Q: The target is the ribonuclease VapC.

Target sequence: MRFLDANVFIYAYYRPGRRLSDEERKLKEAAKGILRRINEGERVITTVVHLSEVANILKRGLKPGELAELLIGLLMRDNIEVEDVDRELYLLALELSQELELDPNDALAIEVMRRRGIREIYTFDKDFDKIGEIIRVVS

Starting minibinder: RRLSRRARRRRILRRLGRIMRRVDRIAEELGEEALLSDDPPPEYIFAALFYLLFSPSPSLRQAIREAQ

Modelled complex:
């Protein structure tokens, strides 16, 4: 099982209003490939906080109700586990963020991964490369 | 809300099923390549995202069928 970072949605939905460079296209196709495997039934885990990030990534050009329908659709999928985040878990993630010098949401992903025995994360964020127990999956 | 968790889930899945059928028709009419392009027409942004995120989705389609 792999952790799904919201970062994947940045690249899958990347549309800058101009022609993509070859590098940008490769990253976008890799991100879409990840989402395609999940659509086909690959089991992943994320958190409600990471879904909130996905909402912010996708909201441009959508009505609030349309955005809500996309997020509801993600929540209804049986192969996407969405971890609740209570105050205690978030406090532990913030302490880990300070220890590892990572963004709080990246540290939250690591805390959940450690609890679940998960070593692989779908993300294009290279900050995870400094965490020795974690394998970043980009395809 | 007064609905049970099971009844609420069924309502949501039925609504998603209606949306999915509409998006499938758009993909047939416009063409999948046009819908999944880097810069879809503004009027199709929601359908493009829905299609990208959920089509094909055997698990979601099965949940929708079970909610009928």
């Amino acid at each position: 099982m792999r952790f799904l970072d919201a970062n994947v949605f940045i690249y899958a939905y990347y549309r800058p209003g101009r022609r993509l460079s070859d590098e940008e296209r490769k990253l976008k196709e890799a991100a879409k490939g990840i989402l395609r495997r999940i659509n086909e039934g690959e089991r992943v885990i994320t958190t409600v906080v990471h879904l909130s990030e996905v909402a912010n990534i996708l909201k441009r050009g959508l009505k609030p109700g349309e955005l809500a329908e996309l997020l509801i659709g993600l929540l209804m999928r049986d192969n996407i586990e969405v971890e609740d985040v209570d105050r205690e878990l978030y406090l532990l993630a913030l302490e880990l963020s300070q220890e590892l010098e990572l963004d709080p949401n990246d540290a939250l992903a690591i805390e959940v991964m450690r609890r679940r025995g998960i070593r692989e994360i779908y993300t294009f964020d290279k900050d995870f490369d400094k965490i020795g127990e974690i394998i970043r999956v980009v395809s | 809300r007064r609905l049970s968790r099971r009844a609420r889930r069924r309502r949501i899945l039925r609504r998603l099923g209606r949306i999915m059928r509409r998006v499938d028709r758009i993909a047939e009419e416009l063409g999948e390549e046009a819908l999944l392009s880097d810069d879809p027409p503004p009027e199709y942004i929601f359908a493009a995202l829905f299609y990208l995120l959920f089509s094909p989705s055997p698990s979601l389609r099965q949940a929708i069928r079970e909610a009928q």

A: Every structure and binding outcome here is a prediction from a modeled interface, not a measurement.

Q: What does p.Arg15Lys/p.Phe54Lys do to the binder?

A: It is predicted to weaken binding greatly, so the starting design stays the baseline. Binder Arg15 originally forms a salt bridge with target Glu69, while binder Phe54 lies against target Leu70, Gly73, Leu74 and Arg77. The variant cannot be placed reliably, leaving its contacts unknown. Lysine probably suits that largely nonpolar patch poorly, but either swap could contribute.

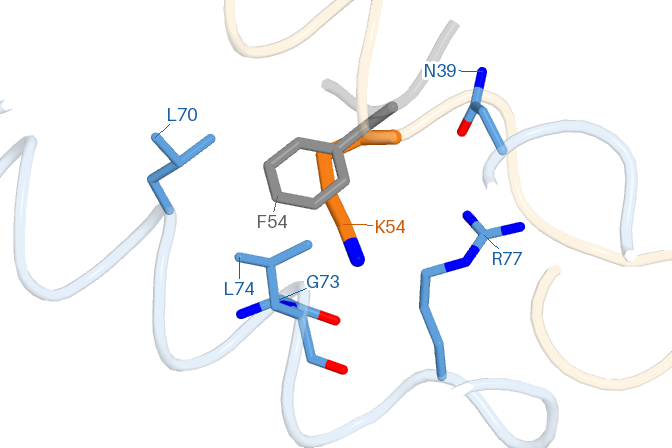
The p.Phe54Lys swap, old side chain gray and new orange, with target Leu70, Gly73, Leu74 and Arg77 in blue. Dashes in these pictures mark polar contacts in a single prediction; the discussion ignores those that don't recur across predictions.

Q: How about p.Arg9Leu/p.Phe54Ser/p.Ser59Tyr?

A: Computed binding goes down sharply. Binder position 9 trades a salt bridge with target Asp78 for contact with Met76, and the new Tyr59 reaches target Gly41, Asp78 and Asn79. Binder Ser54 makes a backbone hydrogen bond with target Asn39 but loses the ring's packing, plausibly a major cost.

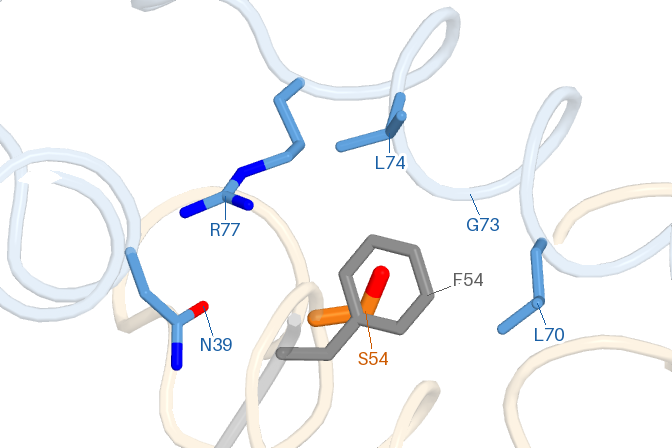
The p.Phe54Ser swap with target Asn39, Leu70, Leu74 and Arg77.

Q: And p.Ser57Ile alone?

A: This step is predicted to destabilize the complex. Ser57, in a binder loop, only grazes target Asn39 and Arg77, whereas isoleucine rests against both. Crowding these polar groups with a side chain that cannot hydrogen-bond may be unfavorable.

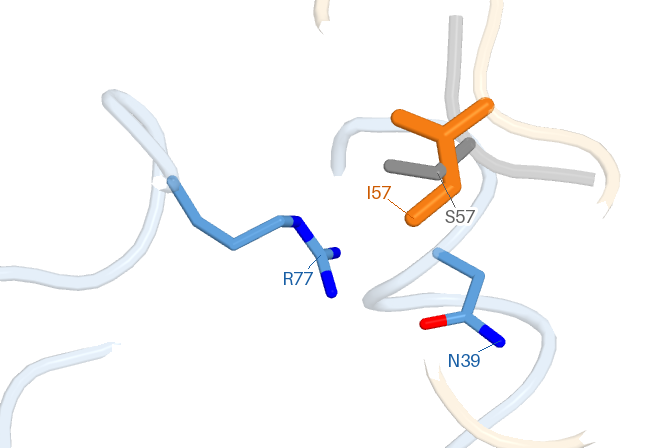
The p.Ser57Ile swap beside target Asn39 and Arg77.

Q: What comes of p.Ile45Gln/p.Phe46His/p.Pro56Gly?

A: It is predicted to diminish binding. In binder helix 3, Phe46 covers target Leu62, Glu66, Glu69 and Leu70; histidine keeps only Glu66 and Leu70. Binder Gln45 still meets target Arg15, and binder Gly56 gains a backbone hydrogen bond with target Asn39. Reduced hydrophobic coverage is a likely explanation, though no swap is isolated.

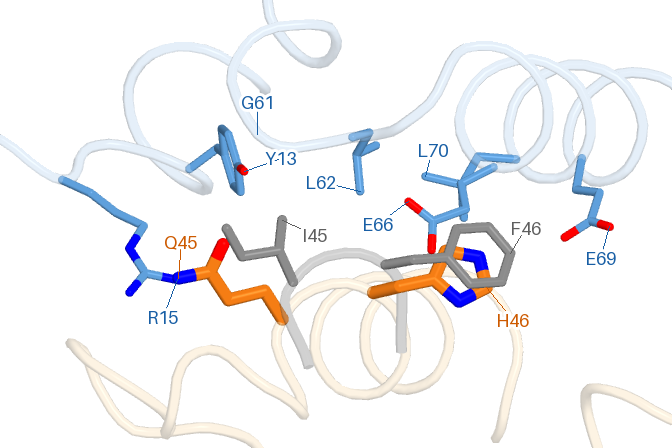
The p.Ile45Gln/p.Phe46His swaps with target Arg15, Leu62, Glu66, Glu69 and Leu70.

Q: Where does p.Asp38Gly/p.Leu49Ile/p.Ser59Arg lead?

A: Computed binding goes down. Removing the binder's Asp38 side chain costs salt bridges to target Arg25 and Lys28, plus contact with Leu20. Binder Ile49 keeps leucine's partners and adds target Leu58, while binder Arg59 pairs with target Asp78. The lost loop contacts may outweigh these gains.

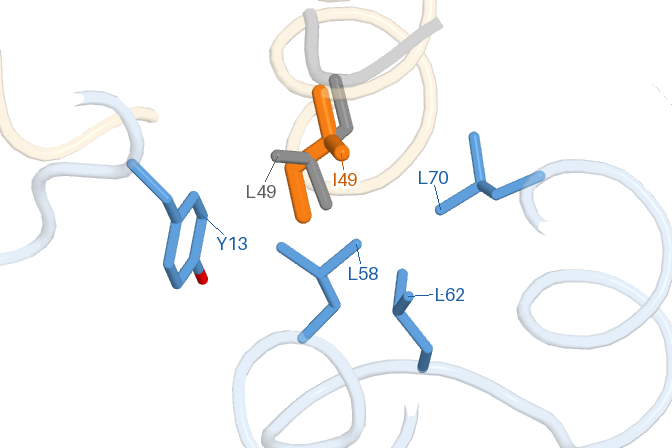
The p.Leu49Ile swap among target Tyr13, Leu58, Leu62 and Leu70.

Q: What does p.Leu49Met do?

A: Predicted binding is about the same, and the swap is not kept. Like leucine, methionine nestles against target Tyr13, Leu62 and Leu70, and it adds a backbone hydrogen bond with Tyr13. This pocket seems to accept another nonpolar side chain of similar size.

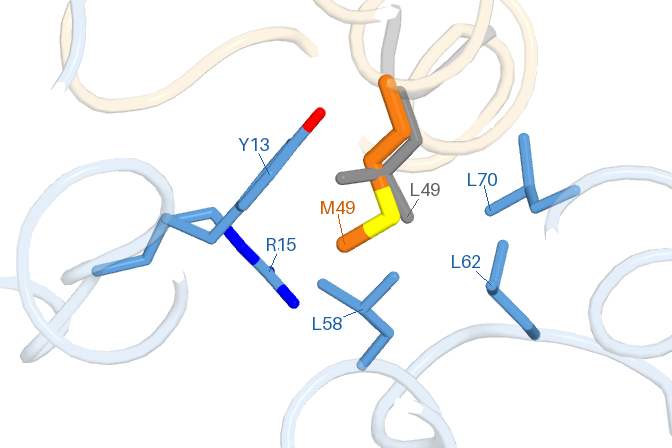
The p.Leu49Met swap with target Tyr13, Leu62 and Leu70.

Q: How does p.Leu36Tyr/p.Ile45Gln fare?

A: The pair is predicted to weaken binding. Tyr36, in binder helix 2, gains a backbone hydrogen bond with target Lys32, but binder Gln45 only skims target Arg15. Binder Phe46 and Phe54 lose target Leu62 and Arg77, respectively, suggesting that helix 3 sits less snugly.

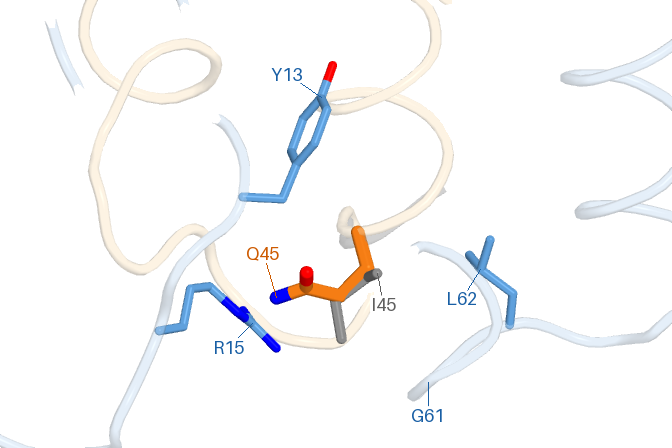
The p.Ile45Gln swap near target Arg15, Gly61 and Leu62.

Q: And the combination p.Ile45Gln/p.Ser57Asp?

A: Computed binding goes down here too. Binder Asp57 forms a salt bridge with target Arg77, while binder position 45 shifts from target Arg15 to Gly61, and binder Phe46 again loses target Leu62. That loss recurs with Gln45, making glutamine a suspect, although it always comes with other swaps.

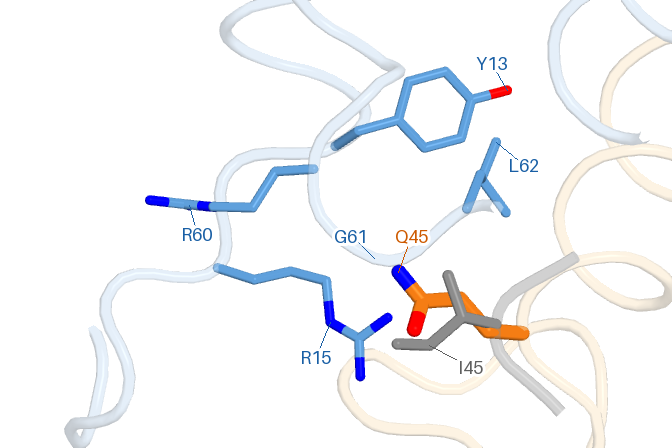
The p.Ile45Gln swap with target Arg15, Arg60, Gly61 and Leu62.

Q: What happens with p.Ile45Trp/p.Leu53Gln/p.Pro56Leu?

A: They are predicted to destabilize the complex severely. No dependable bound arrangement emerges. In the baseline, binder Ile45 touches target Arg15, binder Pro56 hardly engages, and binder Leu53 sits against target Phe9 and Leu70. Polar glutamine could disrupt that hydrophobic contact, though the added bulk at position 45 may also matter.

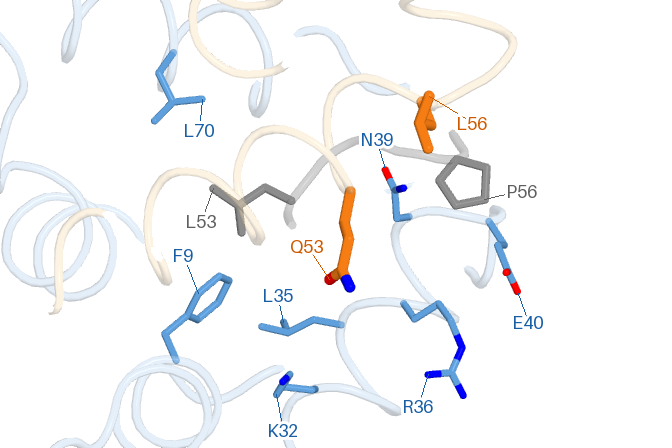
The p.Leu53Gln/p.Pro56Leu swaps with target Phe9, Asn39, Glu40 and Leu70.

Q: What about p.Leu53Met?

A: Computed binding holds roughly steady, so leucine stays. Methionine gives up target Phe9 and a backbone hydrogen bond with Arg77, keeps Leu70 and Asn39, and reaches Tyr13, Leu58 and Leu74. One set of hydrophobic contacts apparently substitutes for another.

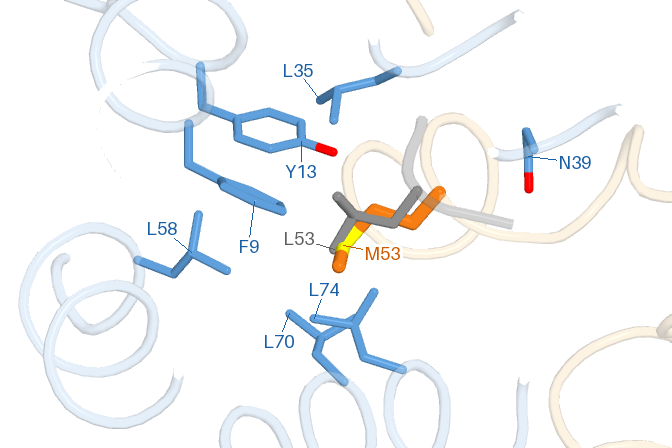
The p.Leu53Met swap among target Phe9, Tyr13, Leu58, Leu70 and Leu74.

Q: What does p.Ser59Asp change?

A: It is predicted to strengthen binding and becomes the baseline. Ser59, in binder helix 4, only brushes target Arg77 and Asn79. Aspartate forms a salt bridge with target Arg77 and a hydrogen bond to the backbone of target Asp78. These seem to outweigh both the nearby negative charge of Asp78 and binder Leu53's lost backbone hydrogen bond with target Arg77.

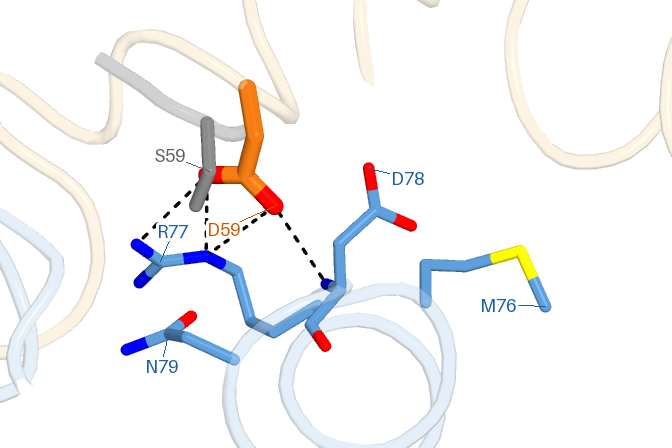
The p.Ser59Asp swap beside target Arg77, Asp78 and Asn79.

Q: On that baseline, how does p.Met20Leu do?

A: Computed binding goes down, and methionine is retained. Neither side chain at this helix 1 position contacts the target consistently, and binder Arg9 actually gains a salt bridge with target Asp78. The contacts do not explain the drop.

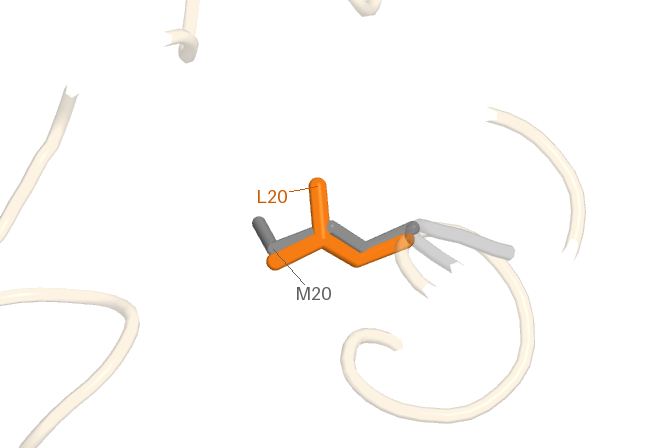
The p.Met20Leu swap, with no target residue near enough to show.

Q: And p.Ile45Pro/p.Asp59Leu?

A: This step is predicted to diminish binding greatly. Binder Leu59 loses aspartate's salt bridge with target Arg77 and its hydrogen bond to target Asp78. Binder position 45 makes only glancing contact before and after, but proline could disturb helix 3, so both swaps may contribute.

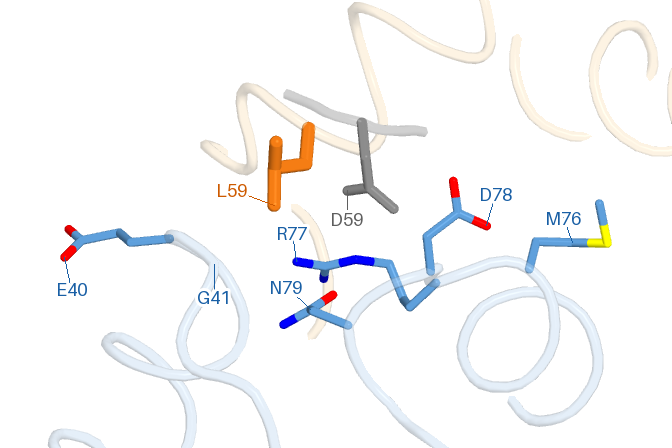
The p.Asp59Leu swap with target Glu40, Gly41, Arg77, Asp78 and Asn79.

Q: What is the result of p.Ile19Arg/p.Asp59Ser?

A: Computed binding goes down steeply. Binder Arg19 keeps isoleucine's contact with target Glu69 and adds a salt bridge, but binder Arg15 loses its own bridge there, as though the arginines compete. Binder Ser59 meanwhile lets go of target Arg77 and Asp78, which probably adds to the loss.

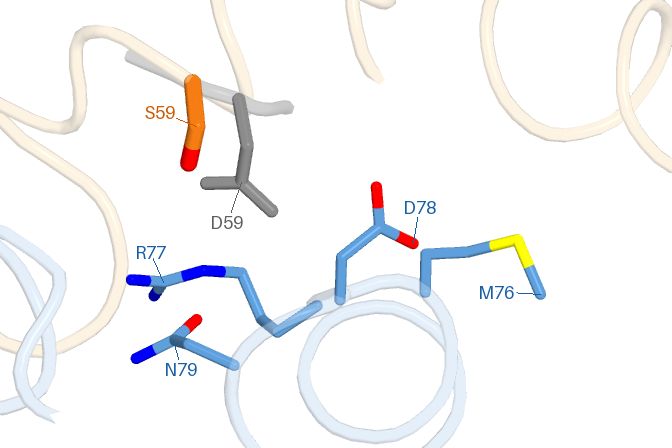
The p.Asp59Ser swap near target Arg77 and Asp78.

Q: How about p.Pro40Val/p.Pro56Gly?

A: Together they are predicted to boost binding, and both join Asp59 in the baseline. In the binder's loops, Val40 turns a faint contact with target Arg15 into a backbone hydrogen bond, and Gly56 trades contact with target Glu40 for a backbone hydrogen bond with Asn39. Binder Ile45 and Leu53 also gain target Tyr13 and Leu35, respectively. Removing rigid prolines may let the loops settle, though neither swap can be credited alone.

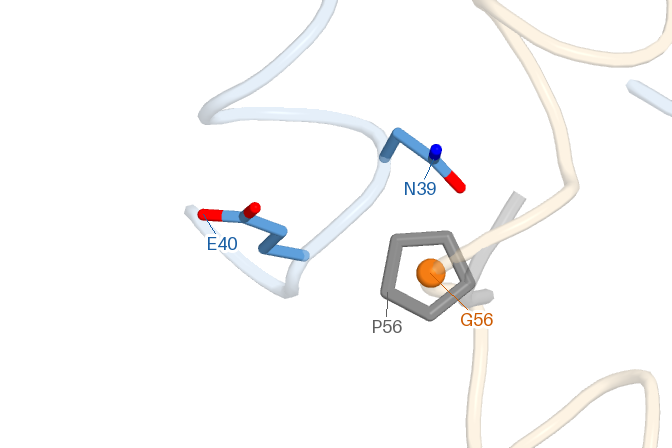
The p.Pro56Gly swap beside target Asn39 and Glu40.

Q: What does p.Ile45Tyr/p.Ile64Val bring?

A: Predicted binding is essentially unchanged, so the baseline stands. Binder Tyr45 keeps target Arg15 but loses Tyr13, and binder position 64 has no lasting contact either way. Backbone hydrogen bonds from binder Asp38 and Val40 to target Arg15 disappear, perhaps offset by one between binder Ser55 and target Asn39.

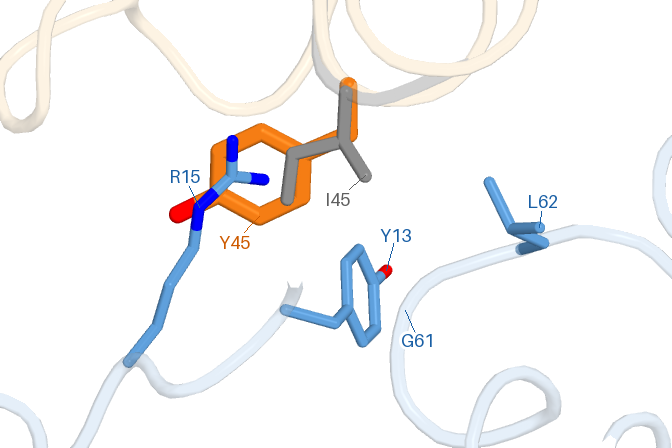
The p.Ile45Tyr swap with target Tyr13 and Arg15.

Q: And p.Gly56Lys/p.Asp59Ser?

A: Computed binding stays about level, and neither swap is adopted. Binder Ser59 loses the salt bridge with target Arg77 and the hydrogen bond to Asp78. Binder Lys56 preserves the backbone hydrogen bond with target Asn39 and leans on Asn39 and Glu40, while binder Arg9 gains target Met76. The added packing may compensate.

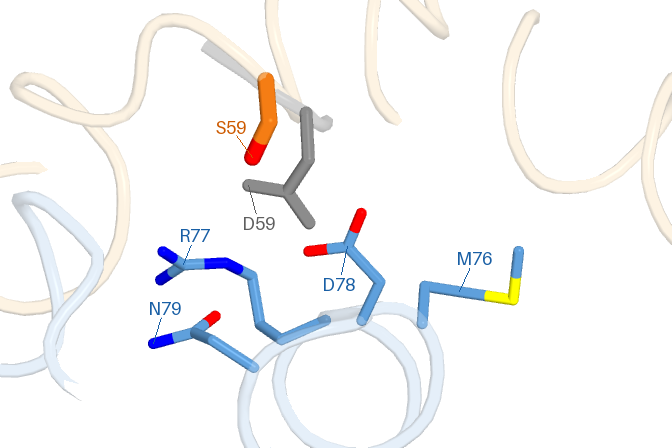
The p.Asp59Ser swap with target Met76, Arg77 and Asp78.

Q: What follows from p.Ser37Pro/p.Asp39Thr/p.Leu60Gln?

A: They are predicted to weaken binding greatly. Binder Pro37 gains target Tyr13, binder Thr39 loses a faint contact with target Arg15, and binder Gln60 touches target Arg77 as leucine does. Target Arg15 also loses its backbone hydrogen bonds with binder Asp38 and Val40 and its contact with binder Ile45. A reshaped loop or a more polar helix 4 could be responsible.

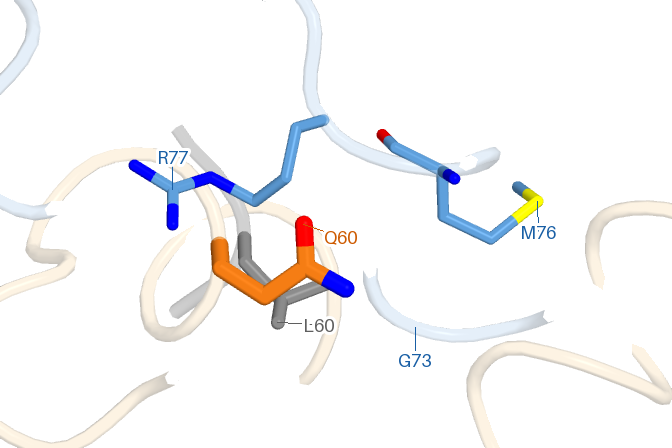
The p.Leu60Gln swap near target Gly73, Met76 and Arg77.

Q: How does p.Ala34Glu/p.Ile45Tyr/p.Ala67Gln fare?

A: It is predicted to stabilize the complex and becomes the baseline. Binder Tyr45 lies against target Tyr13 and Arg15, as isoleucine does, while binder positions 34 and 67 make no persistent contact before or after. Backbone hydrogen bonds shift from target Arg15 to Asn39 as in the earlier, neutral tyrosine step, so the contacts leave the gain largely unexplained.

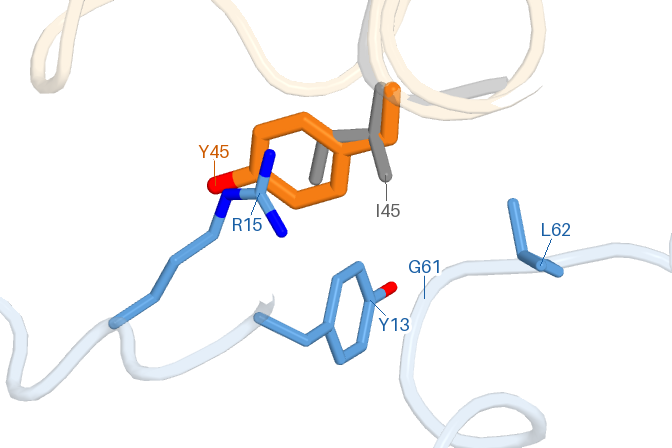
The p.Ile45Tyr swap among target Tyr13, Arg15, Gly61 and Leu62.

Q: Which design is best overall?

A: The one carrying p.Ala34Glu/p.Pro40Val/p.Ile45Tyr/p.Pro56Gly/p.Ser59Asp/p.Ala67Gln, whose computed binding is far stronger than the starting design's.

Its sequence: RRLSRRARRRRILRRLGRIMRRVDRIAEELGEEELLSDDVPPEYYFAALFYLLFSGSPDLRQAIREQQ

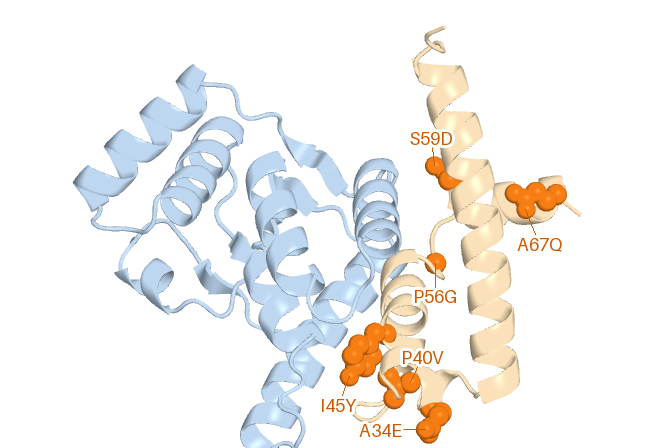
The final complex, with the target pale blue, the binder pale orange and side chains that differ from the start as orange spheres.

Q: What does this target want from a binder?

A: The predictions favor a hydrophobic face on binder helix 3. Its Phe46, Phe50 and Phe54 gather around target Leu70, while binder positions 49 and 53 take leucine or methionine against a patch that includes target Phe9, Tyr13, Leu58 and Leu74. Isoleucine or tyrosine suits binder position 45. Helix 1 adds nonpolar Ile12, Leu13 and Leu16 against target Met76, and binder Arg15 pairs with target Glu69.

Around that core, the predictions favor binder Asp38 near target Lys28, and a binder backbone around positions 52 to 56 that can hydrogen-bond with target Asn39. Replacing the binder's prolines at 40 and 56 together is favorable. So is aspartate at 59, although its salt bridge with target Arg77 is absent from the final model and serine is tolerated alongside binder Lys56.

They disfavor binder Ile57 and Leu20 individually. They also disfavor combinations that put polar side chains at binder positions 46, 53 or 54, place glutamine or proline at 45, or strip the aspartates from 38 or 39, though those steps cannot assign the cost to one swap.